Minibinder designs against a Synechococcus DUF4326 protein

The target is a DUF4326 domain-containing protein from an unclassified Synechococcus.

Target sequence: MVSRNPNRFRIGNYFQPNPPNSKRVTRPSRWGNPFRVGIEAADALQAVAMFREHLHHHPELVALARRELAGFDLGCTCPLDQPCHADVWLEVANQPSARVAEGQCAQSHCSN

Starting binder: QSSEEQLREIIRSIIGIRNALRHLAEDLREGGEIFPEDVIRFARMIRREMIRLRRLIIRYLSQ

Predicted complex (target, then binder):
């Protein structure tokens, strides 16, 4: 099967099964965004920005996400037209290592 | 909606509640960051789904 880029999906009914090949990144899982709208953050956009900065200071959590979240669609309760920390996880968990990414792109072996 | 579809929805709700409780237990064991409002929200969602399940069962049995 030709791989596709993983996507964010919205958890509509919390009590229905997830789609195949997917994981949820909501609180209280370890993948949750600790920056709450209305408390630490003024809005969703700021909450996501704070989450990005948080991950910058927690490379071990990013490394864990690369092992456990890479290749999976990621679910959250946020509407798909709004910013969500799941988008950050999609980006950082599926980002190739600097050496591997450079080698793949330089060798033209990258596929999307 | 047929009786078969109603029964499937009842079963799916029961399985969903079971899975939701199992997932919460796993999250707590793994030490994810948890706020009291997350627990309260989860409890409210469970209660709401149980109320819905009761209504589904009553509807199924009333045919």
């Amino acid at each position: 099967m030709v791989s596709r880029n993983p996507n964010r999906f919205r958890i509509g009914n919390y009590f229905q099964p997830n789609p195949p090949n997917s994981k949820r990144v909501t609180r209280p899982s370890r993948w949750g965004n600790p920056f709450r709208v209305g408390i630490e953050a003024a809005d969703a956009l700021q909450a996501v920005a704070m989450f990005r900065e948080h991950l910058h200071h927690h490379p071990e959590l990013v490394a864990l996400a690369r092992r456990e979240l890479a290749g999976f669609d990621l679910g959250c309760t946020c509407p798909l037209d709004q910013p969500c920390h799941a988008d950050v996880w999609l980006e950082v968990a599926n980002q190739p290592s600097a050496r591997v990414a450079e080698g793949q792109c330089a060798q033209s072996h990258c596929s999307n | 909606q047929s009786s078969e579809e109603q029964l499937r929805e009842i079963i799916r709700s029961i399985i969903g509640i079971r899975n939701a409780l199992r997932h919460l237990a796993e999250d707590l064991r793994e030490g994810g960051e948890i706020f009291p409002e997350d627990v309260i929200r989860f409890a409210r969602m469970i209660r709401r789904e149980m109320i819905r399940l009761r209504r589904l069962i009553i509807r199924y049995l009333s045919q």

All structures and binding effects here are computed predictions, not measurements.

1. Gly16→His/Ile46→Ala underperforms the starting binder in silico. Originally, Ile46 in binder helix 2 rests against target Phe15, which Gly16 in helix 1 just brushes. The variant cannot be placed reliably; lost hydrophobic packing or crowding by histidine could be responsible. The starting binder remains the working design.

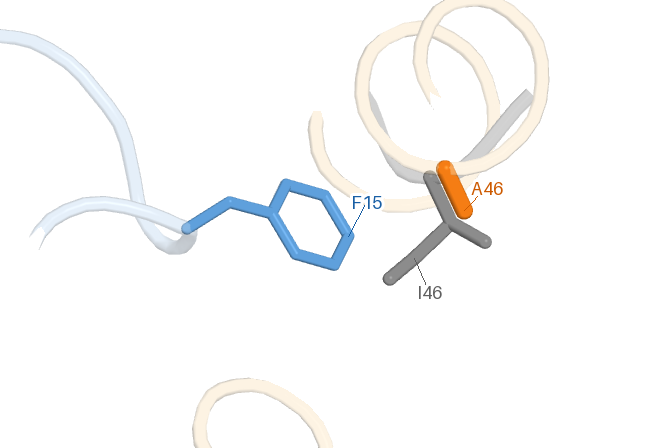
Ile46→Ala beside target Phe15, with the old side chain gray, the new one orange and target residues blue. Each close-up shows one of several predicted models, with close polar atoms joined by dashes; the text counts only contacts that most of the models share.

2. Glu30→Asp/Glu37→Leu is a better predicted binder and becomes the working design. The glutamates' salt bridges to target Arg30 and Arg36 give way: Asp30, in the binder's loop, hydrogen-bonds to Arg30 through its backbone, while Leu37 in helix 2 has no lasting contact. The pose shifts, trading packing by binder Ile17, Ala20 and Leu24 for hydrogen bonds from Asn19 and His23 to the target backbone at Phe15 and Gln16. This repositioning may explain the gain.

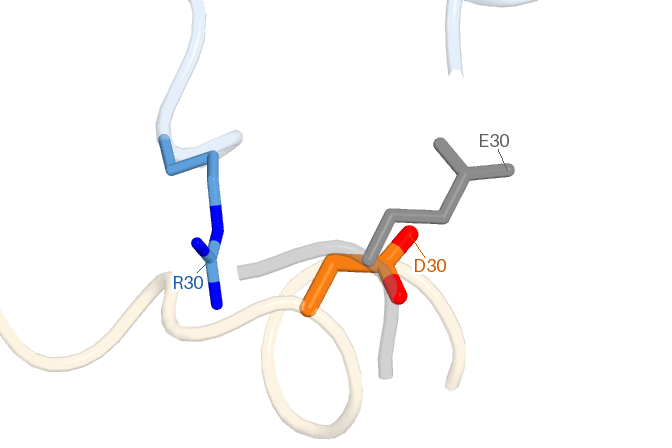
Glu30→Asp beside target Arg30, with the old binder overlaid on the new pose.

3. Gly16→Ser/Val39→Met is a poorer predicted binder than the working design. Ser16 gains packing against target Phe15, but Met39 in helix 2 loses valine's contact with target Pro28. Binder Phe35 also leaves Pro28 and Ser29, and new contacts elsewhere apparently do not compensate.

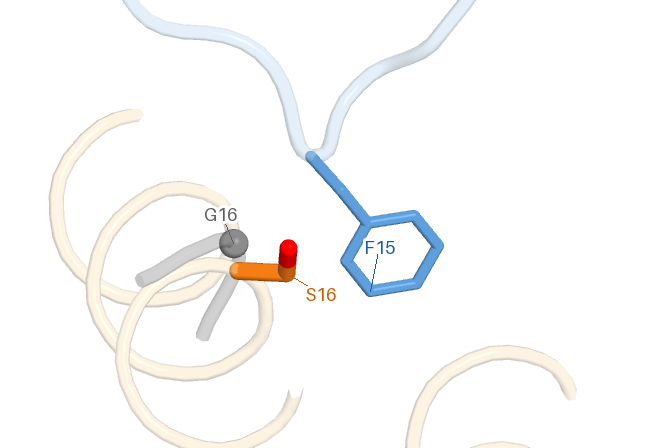
Gly16→Ser next to target Phe15.

4. Ile17→Trp/Gly32→Ala underperforms badly in silico. Ile17 only grazes target Phe15, as loop residue Gly32 does target Pro28. With no dependable model of the new complex, these faint contacts do not explain the drop.

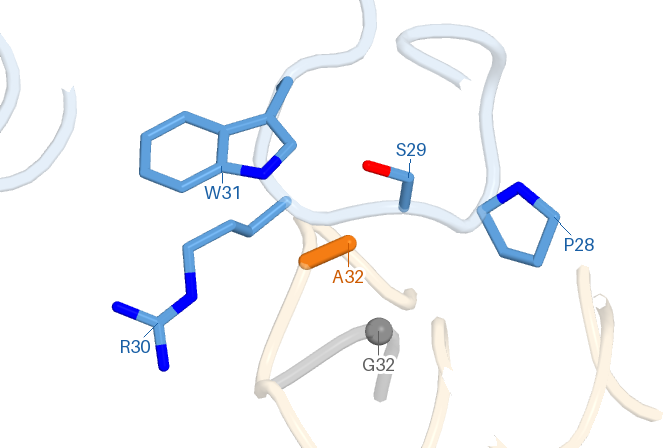
Gly32→Ala overlaid on the earlier pose, near target Pro28, Ser29, Arg30 and Trp31.

5. Ile34→Gln/Val39→Met/Phe42→Thr performs about the same in silico and is not kept. Gln34 loosens the loop's contact with target Arg30, while Met39 this time stays against target Pro28. In helix 2, the smaller Thr42 gives up Pro28 but retains target Tyr14, which gains contacts from binder Ala20, His23 and Leu24. Gains and losses may cancel.

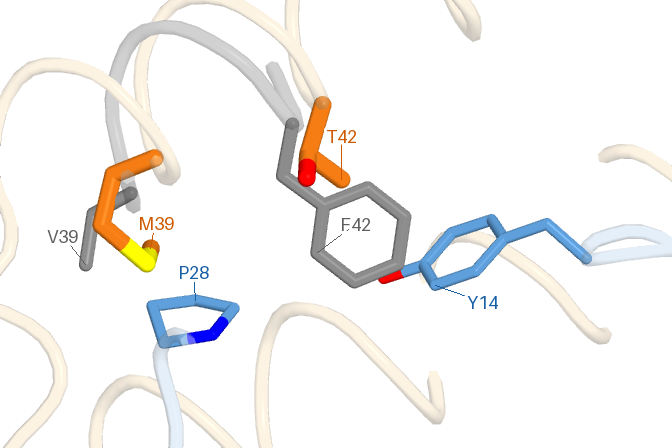
Phe42→Thr and Val39→Met with target Tyr14 and Pro28.

6. Asp27→Met/Asp30→Asn/Asp38→Pro gives a far poorer predicted binder, whose position is uncertain. In the working design, Asp27 lies against target Pro28 and Ser29, Asp30 bonds to target Arg30, and Asp38 forms a salt bridge with target Arg27. Removing acids beside this basic loop is probably costly, and proline may also distort helix 2.

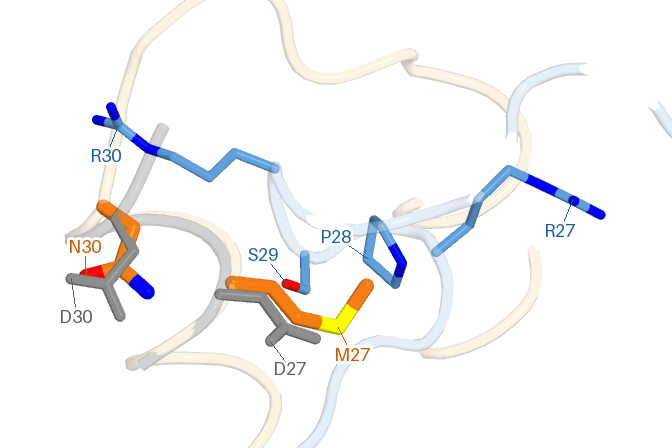
Asp30→Asn and Asp27→Met overlaid on the earlier pose, along target Arg27 to Arg30.

7. With His23→Glu/Asp30→Gln/Ile46→Val, the design underperforms in silico. Glu23 loses histidine's hydrogen bond to the target Gln16 backbone and its packing against target Arg24. The pose shifts, and binder Asn19 loses its hydrogen bond too. Gln30 bonds to target Arg30 and Val46 meets target Phe15, seemingly too little in exchange.

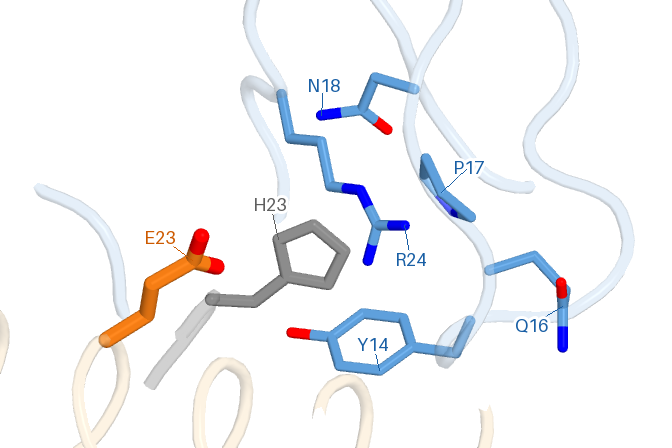
His23→Glu among target Tyr14, Gln16, Pro17, Asn18 and Arg24.

8. Gly32→Asp/Asp38→Phe/Glu49→Asp is a much poorer predicted binder, and no trustworthy complex emerges. Phenylalanine cannot replace Asp38's salt bridge to target Arg27. Shortening Glu49 may also cost its contact with target Phe15, and replacing Gly32 may strain the binder's loop.

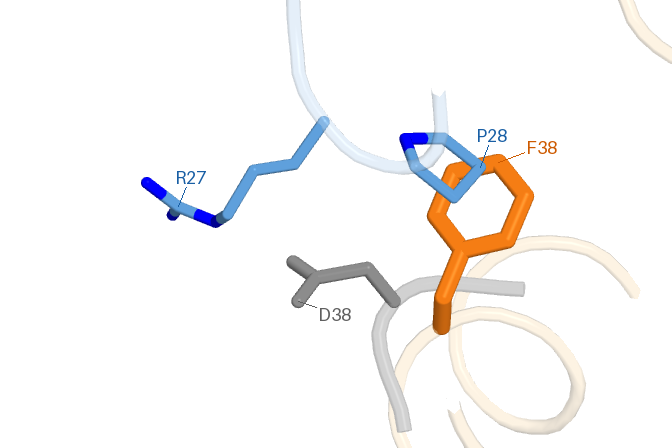
Asp38→Phe overlaid on the earlier pose, beside target Arg27 and Pro28.

9. Phe35→Tyr/Phe42→Trp underperforms by a wide margin in silico. The binder's loop normally sets Phe35 against target Arg27, Pro28, Ser29, Gly32 and Pro34, while Phe42 spans target Tyr14 and Pro28. The larger rings may not fit together, though the new geometry is too uncertain to tell.

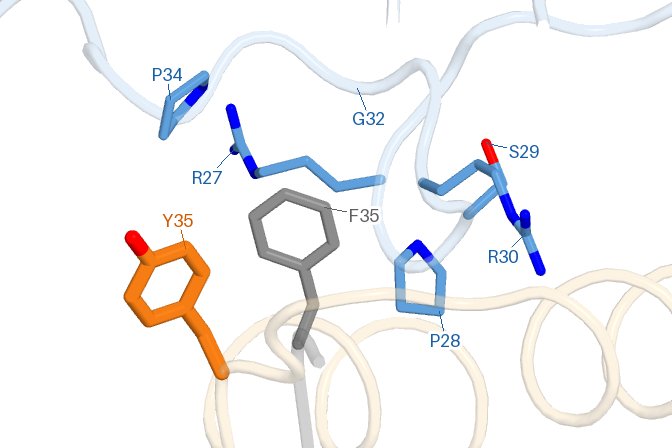
Phe35→Tyr against the target loop, including Arg27, Pro28 and Pro34.

10. Asp27→Glu/Phe35→Trp/Val39→Arg yields a far poorer predicted binder with no settled placement. The replaced residues all touch target Pro28, and every replacement is larger, which suggests crowding. Arg39 could also bring positive charge near target Arg27.

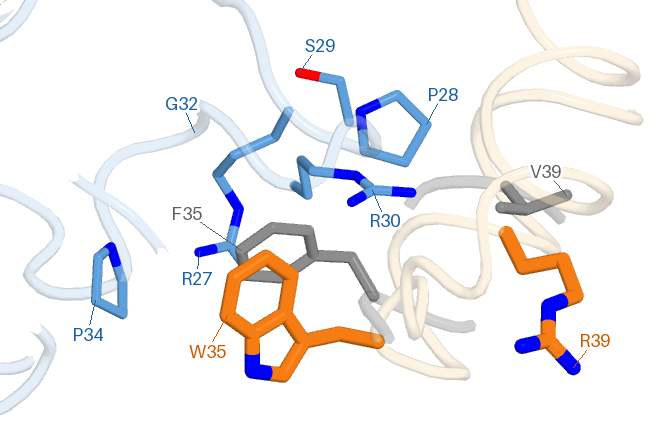
Phe35→Trp and Val39→Arg near target Arg27, Pro28 and Pro34.

11. Asn19→Trp/Asp27→Thr/Asp30→Glu strongly underperforms in silico, leaving the pose unresolved. Tryptophan removes the amide that bonds to the target Phe15 backbone and lies beside Gln16 and Pro17. The accompanying changes may disturb contacts along target Pro28 to Arg30, so the causes cannot be separated.

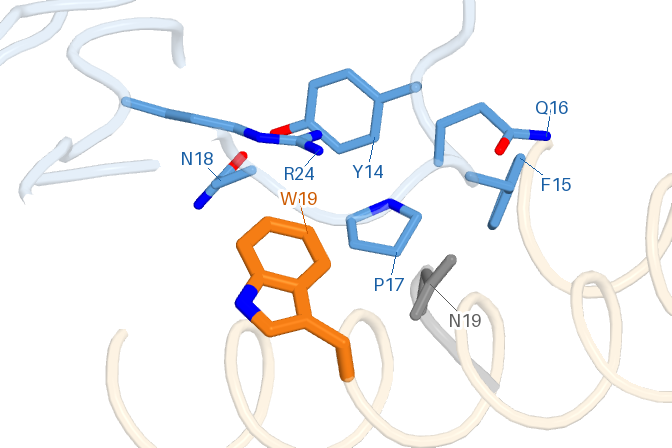
Asn19→Trp beside target Tyr14 to Asn18 and Arg24.

12. Asp38→Trp/Met45→Leu makes a much poorer predicted binder that cannot be positioned with confidence. Again the acid paired with target Arg27 is gone. Branched leucine may also fit target Tyr14 and Phe15 less well than the flexible Met45 of helix 2.

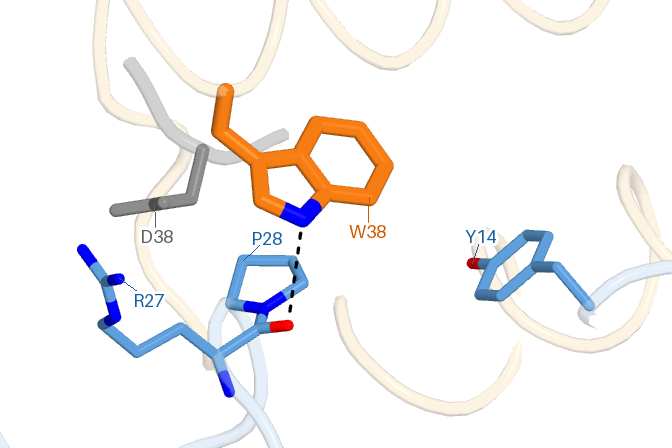
Asp38→Trp with target Tyr14, Arg27 and Pro28.

13. His23→Asn/Asp30→Glu underperforms the working design in silico. Glu30 restores a salt bridge to target Arg30, but Asn23 loses histidine's contacts with target Gln16 and Arg24. As in design 7, the pose shifts and binder Asn19 lets go of the target backbone, suggesting that this salt bridge cannot make up for a loosened helix 1.

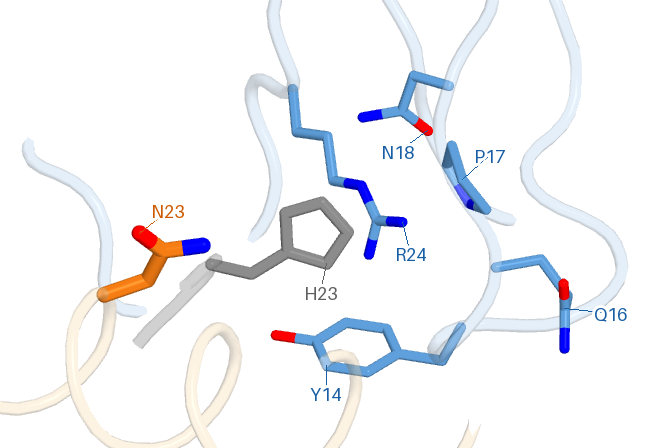
His23→Asn near target Tyr14, Gln16 and Arg24.

14. Gly16→Ser/His23→Asp is a far poorer predicted binder, without a reliable pose. Ser16 can sit against target Phe15, as design 3 shows, so the likelier problem is Asp23. It is shorter than histidine, and its carboxylate cannot donate a hydrogen bond to the target backbone.

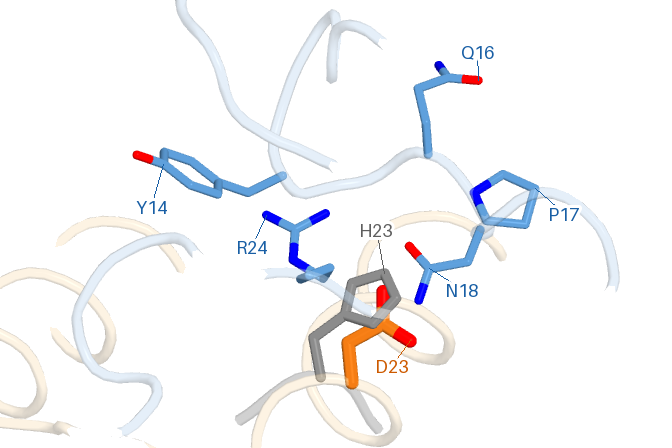
His23→Asp overlaid on the earlier pose, near target Tyr14, Gln16 and Arg24.

15. With Phe35→Val/Val39→Asn, the design underperforms severely in silico, and its placement is unclear. Valine probably cannot cover the target loop between Arg27 and Pro34 as a flat ring does, and polar Asn39 is a less natural partner for target Pro28.

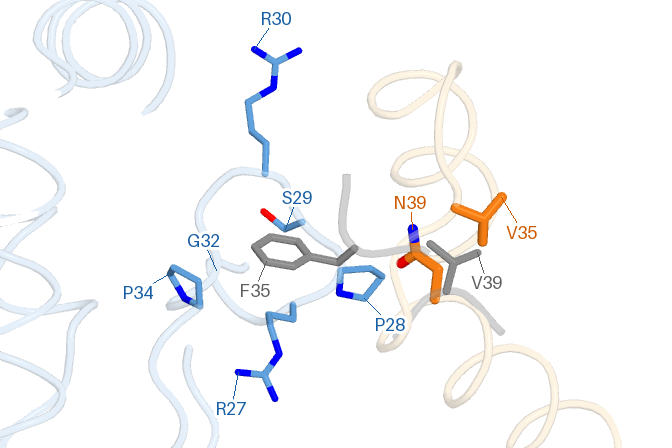
Phe35→Val and Val39→Asn overlaid on the earlier pose, near target Arg27, Pro28 and Pro34.

16. Ala20→Gly/Ile34→Gln/Leu56→Met outperforms the working design in silico and replaces it. Ala20's packing against target Phe15 gives way to a hydrogen bond from the Gly20 backbone to target Tyr14, which binder His23 and Ile46 now also engage. Losing the methyl group may let the tyrosine settle closer to helix 1. Gln34 only skims target Arg30, and position 56 makes no lasting contact before or after, so Gly20 is the likeliest contributor, though it is not tested alone.

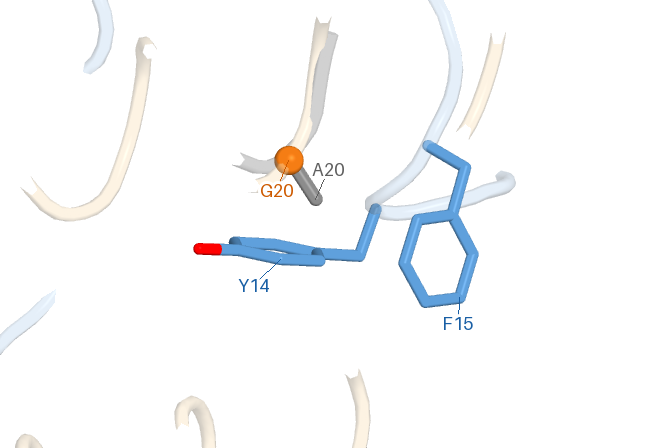
Ala20→Gly beside target Tyr14 and Phe15.

17. Gly16→Ser/Phe42→Thr is a better predicted binder, and both changes are carried forward. Ser16 adds packing against target Phe15, while Thr42 keeps target Tyr14 and releases Pro28. Binder Phe35 regains target Ser29, although Asn19 loses its packing and the Asp30 backbone loses a hydrogen bond to target Arg30. Both changes appear without a net gain in designs 3 and 5, so their value seems to depend on the surrounding sequence.

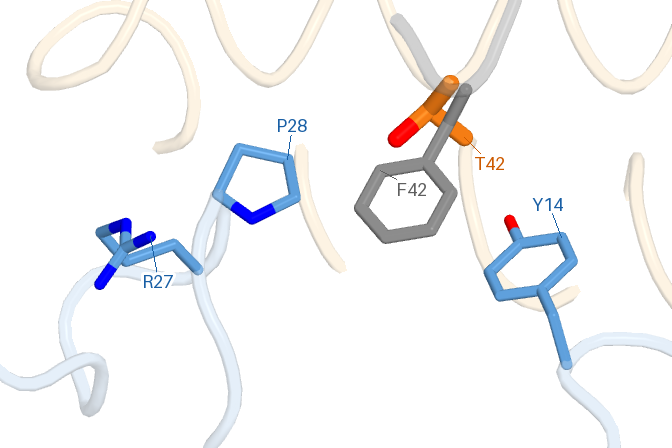
Phe42→Thr with target Tyr14, Arg27 and Pro28.

18. Gly31→Asp/Glu49→Val underperforms sharply in silico, giving no credible complex. Gly31 hardly meets target Pro28 and Arg30, but its flexibility may help the binder's loop turn. Valine may also be too short to reach target Phe15 as Glu49 does.

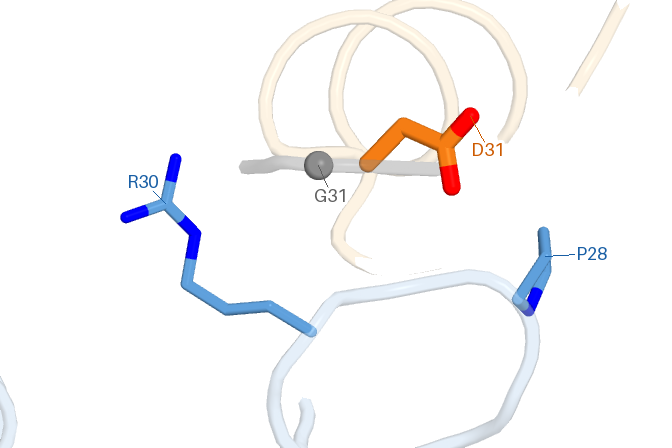
Gly31→Asp near target Pro28 and Arg30.

19. His23→Gln/Asp30→Glu/Phe35→Tyr is roughly level with the working design in silico and is not adopted. Gln23 loses histidine's bonds to the target backbone, but keeps its packing and hydrogen-bonds to target Asn18 and Arg24. Glu30 bonds to target Trp31 and, like binder Glu26, gains a salt bridge with target Lys23. These additions may offset Tyr35's lost contact with target Ser29 and Pro34.

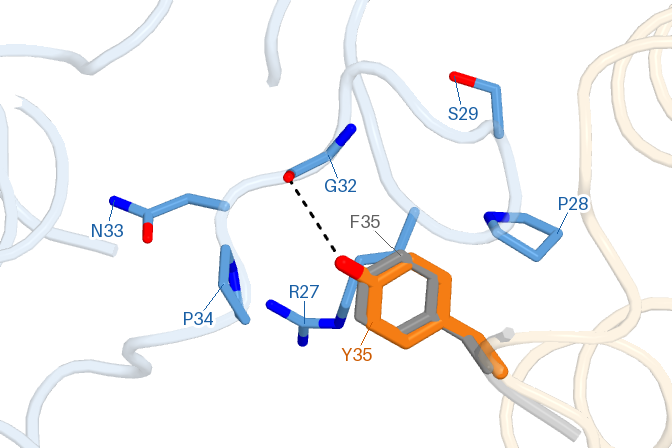
Phe35→Tyr beside target Arg27, Pro28, Ser29 and Pro34.

Design 17 is the best overall, a far better predicted binder than the start, with a confidently modelled interface. It carries Gly16→Ser/Ala20→Gly/Glu30→Asp/Ile34→Gln/Glu37→Leu/Phe42→Thr/Leu56→Met.

Final binder: QSSEEQLREIIRSIISIRNGLRHLAEDLRDGGEQFPLDVIRTARMIRREMIRLRRMIIRYLSQ

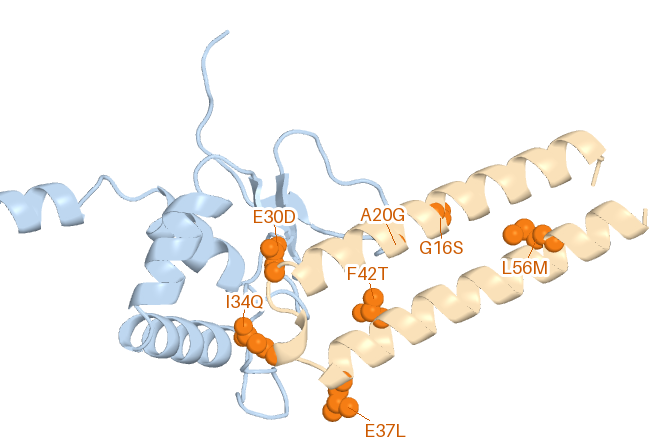
The final complex, with the target pale blue, the binder pale orange and side chains that differ from the start as orange spheres.

The predictions favor a binder that surrounds target Tyr14 and Phe15 while holding the basic loop around target Pro28. Since changes always come in groups, preferences at single positions are inferences. On binder helix 1, small Ser16 and Gly20 accommodate the aromatic pair, while Asn19 and His23 hydrogen-bond to the target backbone. Helix 2 covers the same rings with Thr42, hydrophobic Met45 and Ile46, and the long side chain of Glu49.

At the target's basic loop, the predictions favor binder Asp38 opposite Arg27, an acid at binder position 30 near Arg30, and binder Asp27, Phe35 and Val39 around Pro28. Gln23 and Tyr35 are tolerated together with Glu30. The designs that fare worse in silico suggest avoiding any loss of Asp38, acids or asparagine at position 23, tryptophan at 19 or 42, tryptophan or valine at 35, polar or charged residues at 39, shorter side chains at 46 or 49, and replacement of the binder's loop glycines.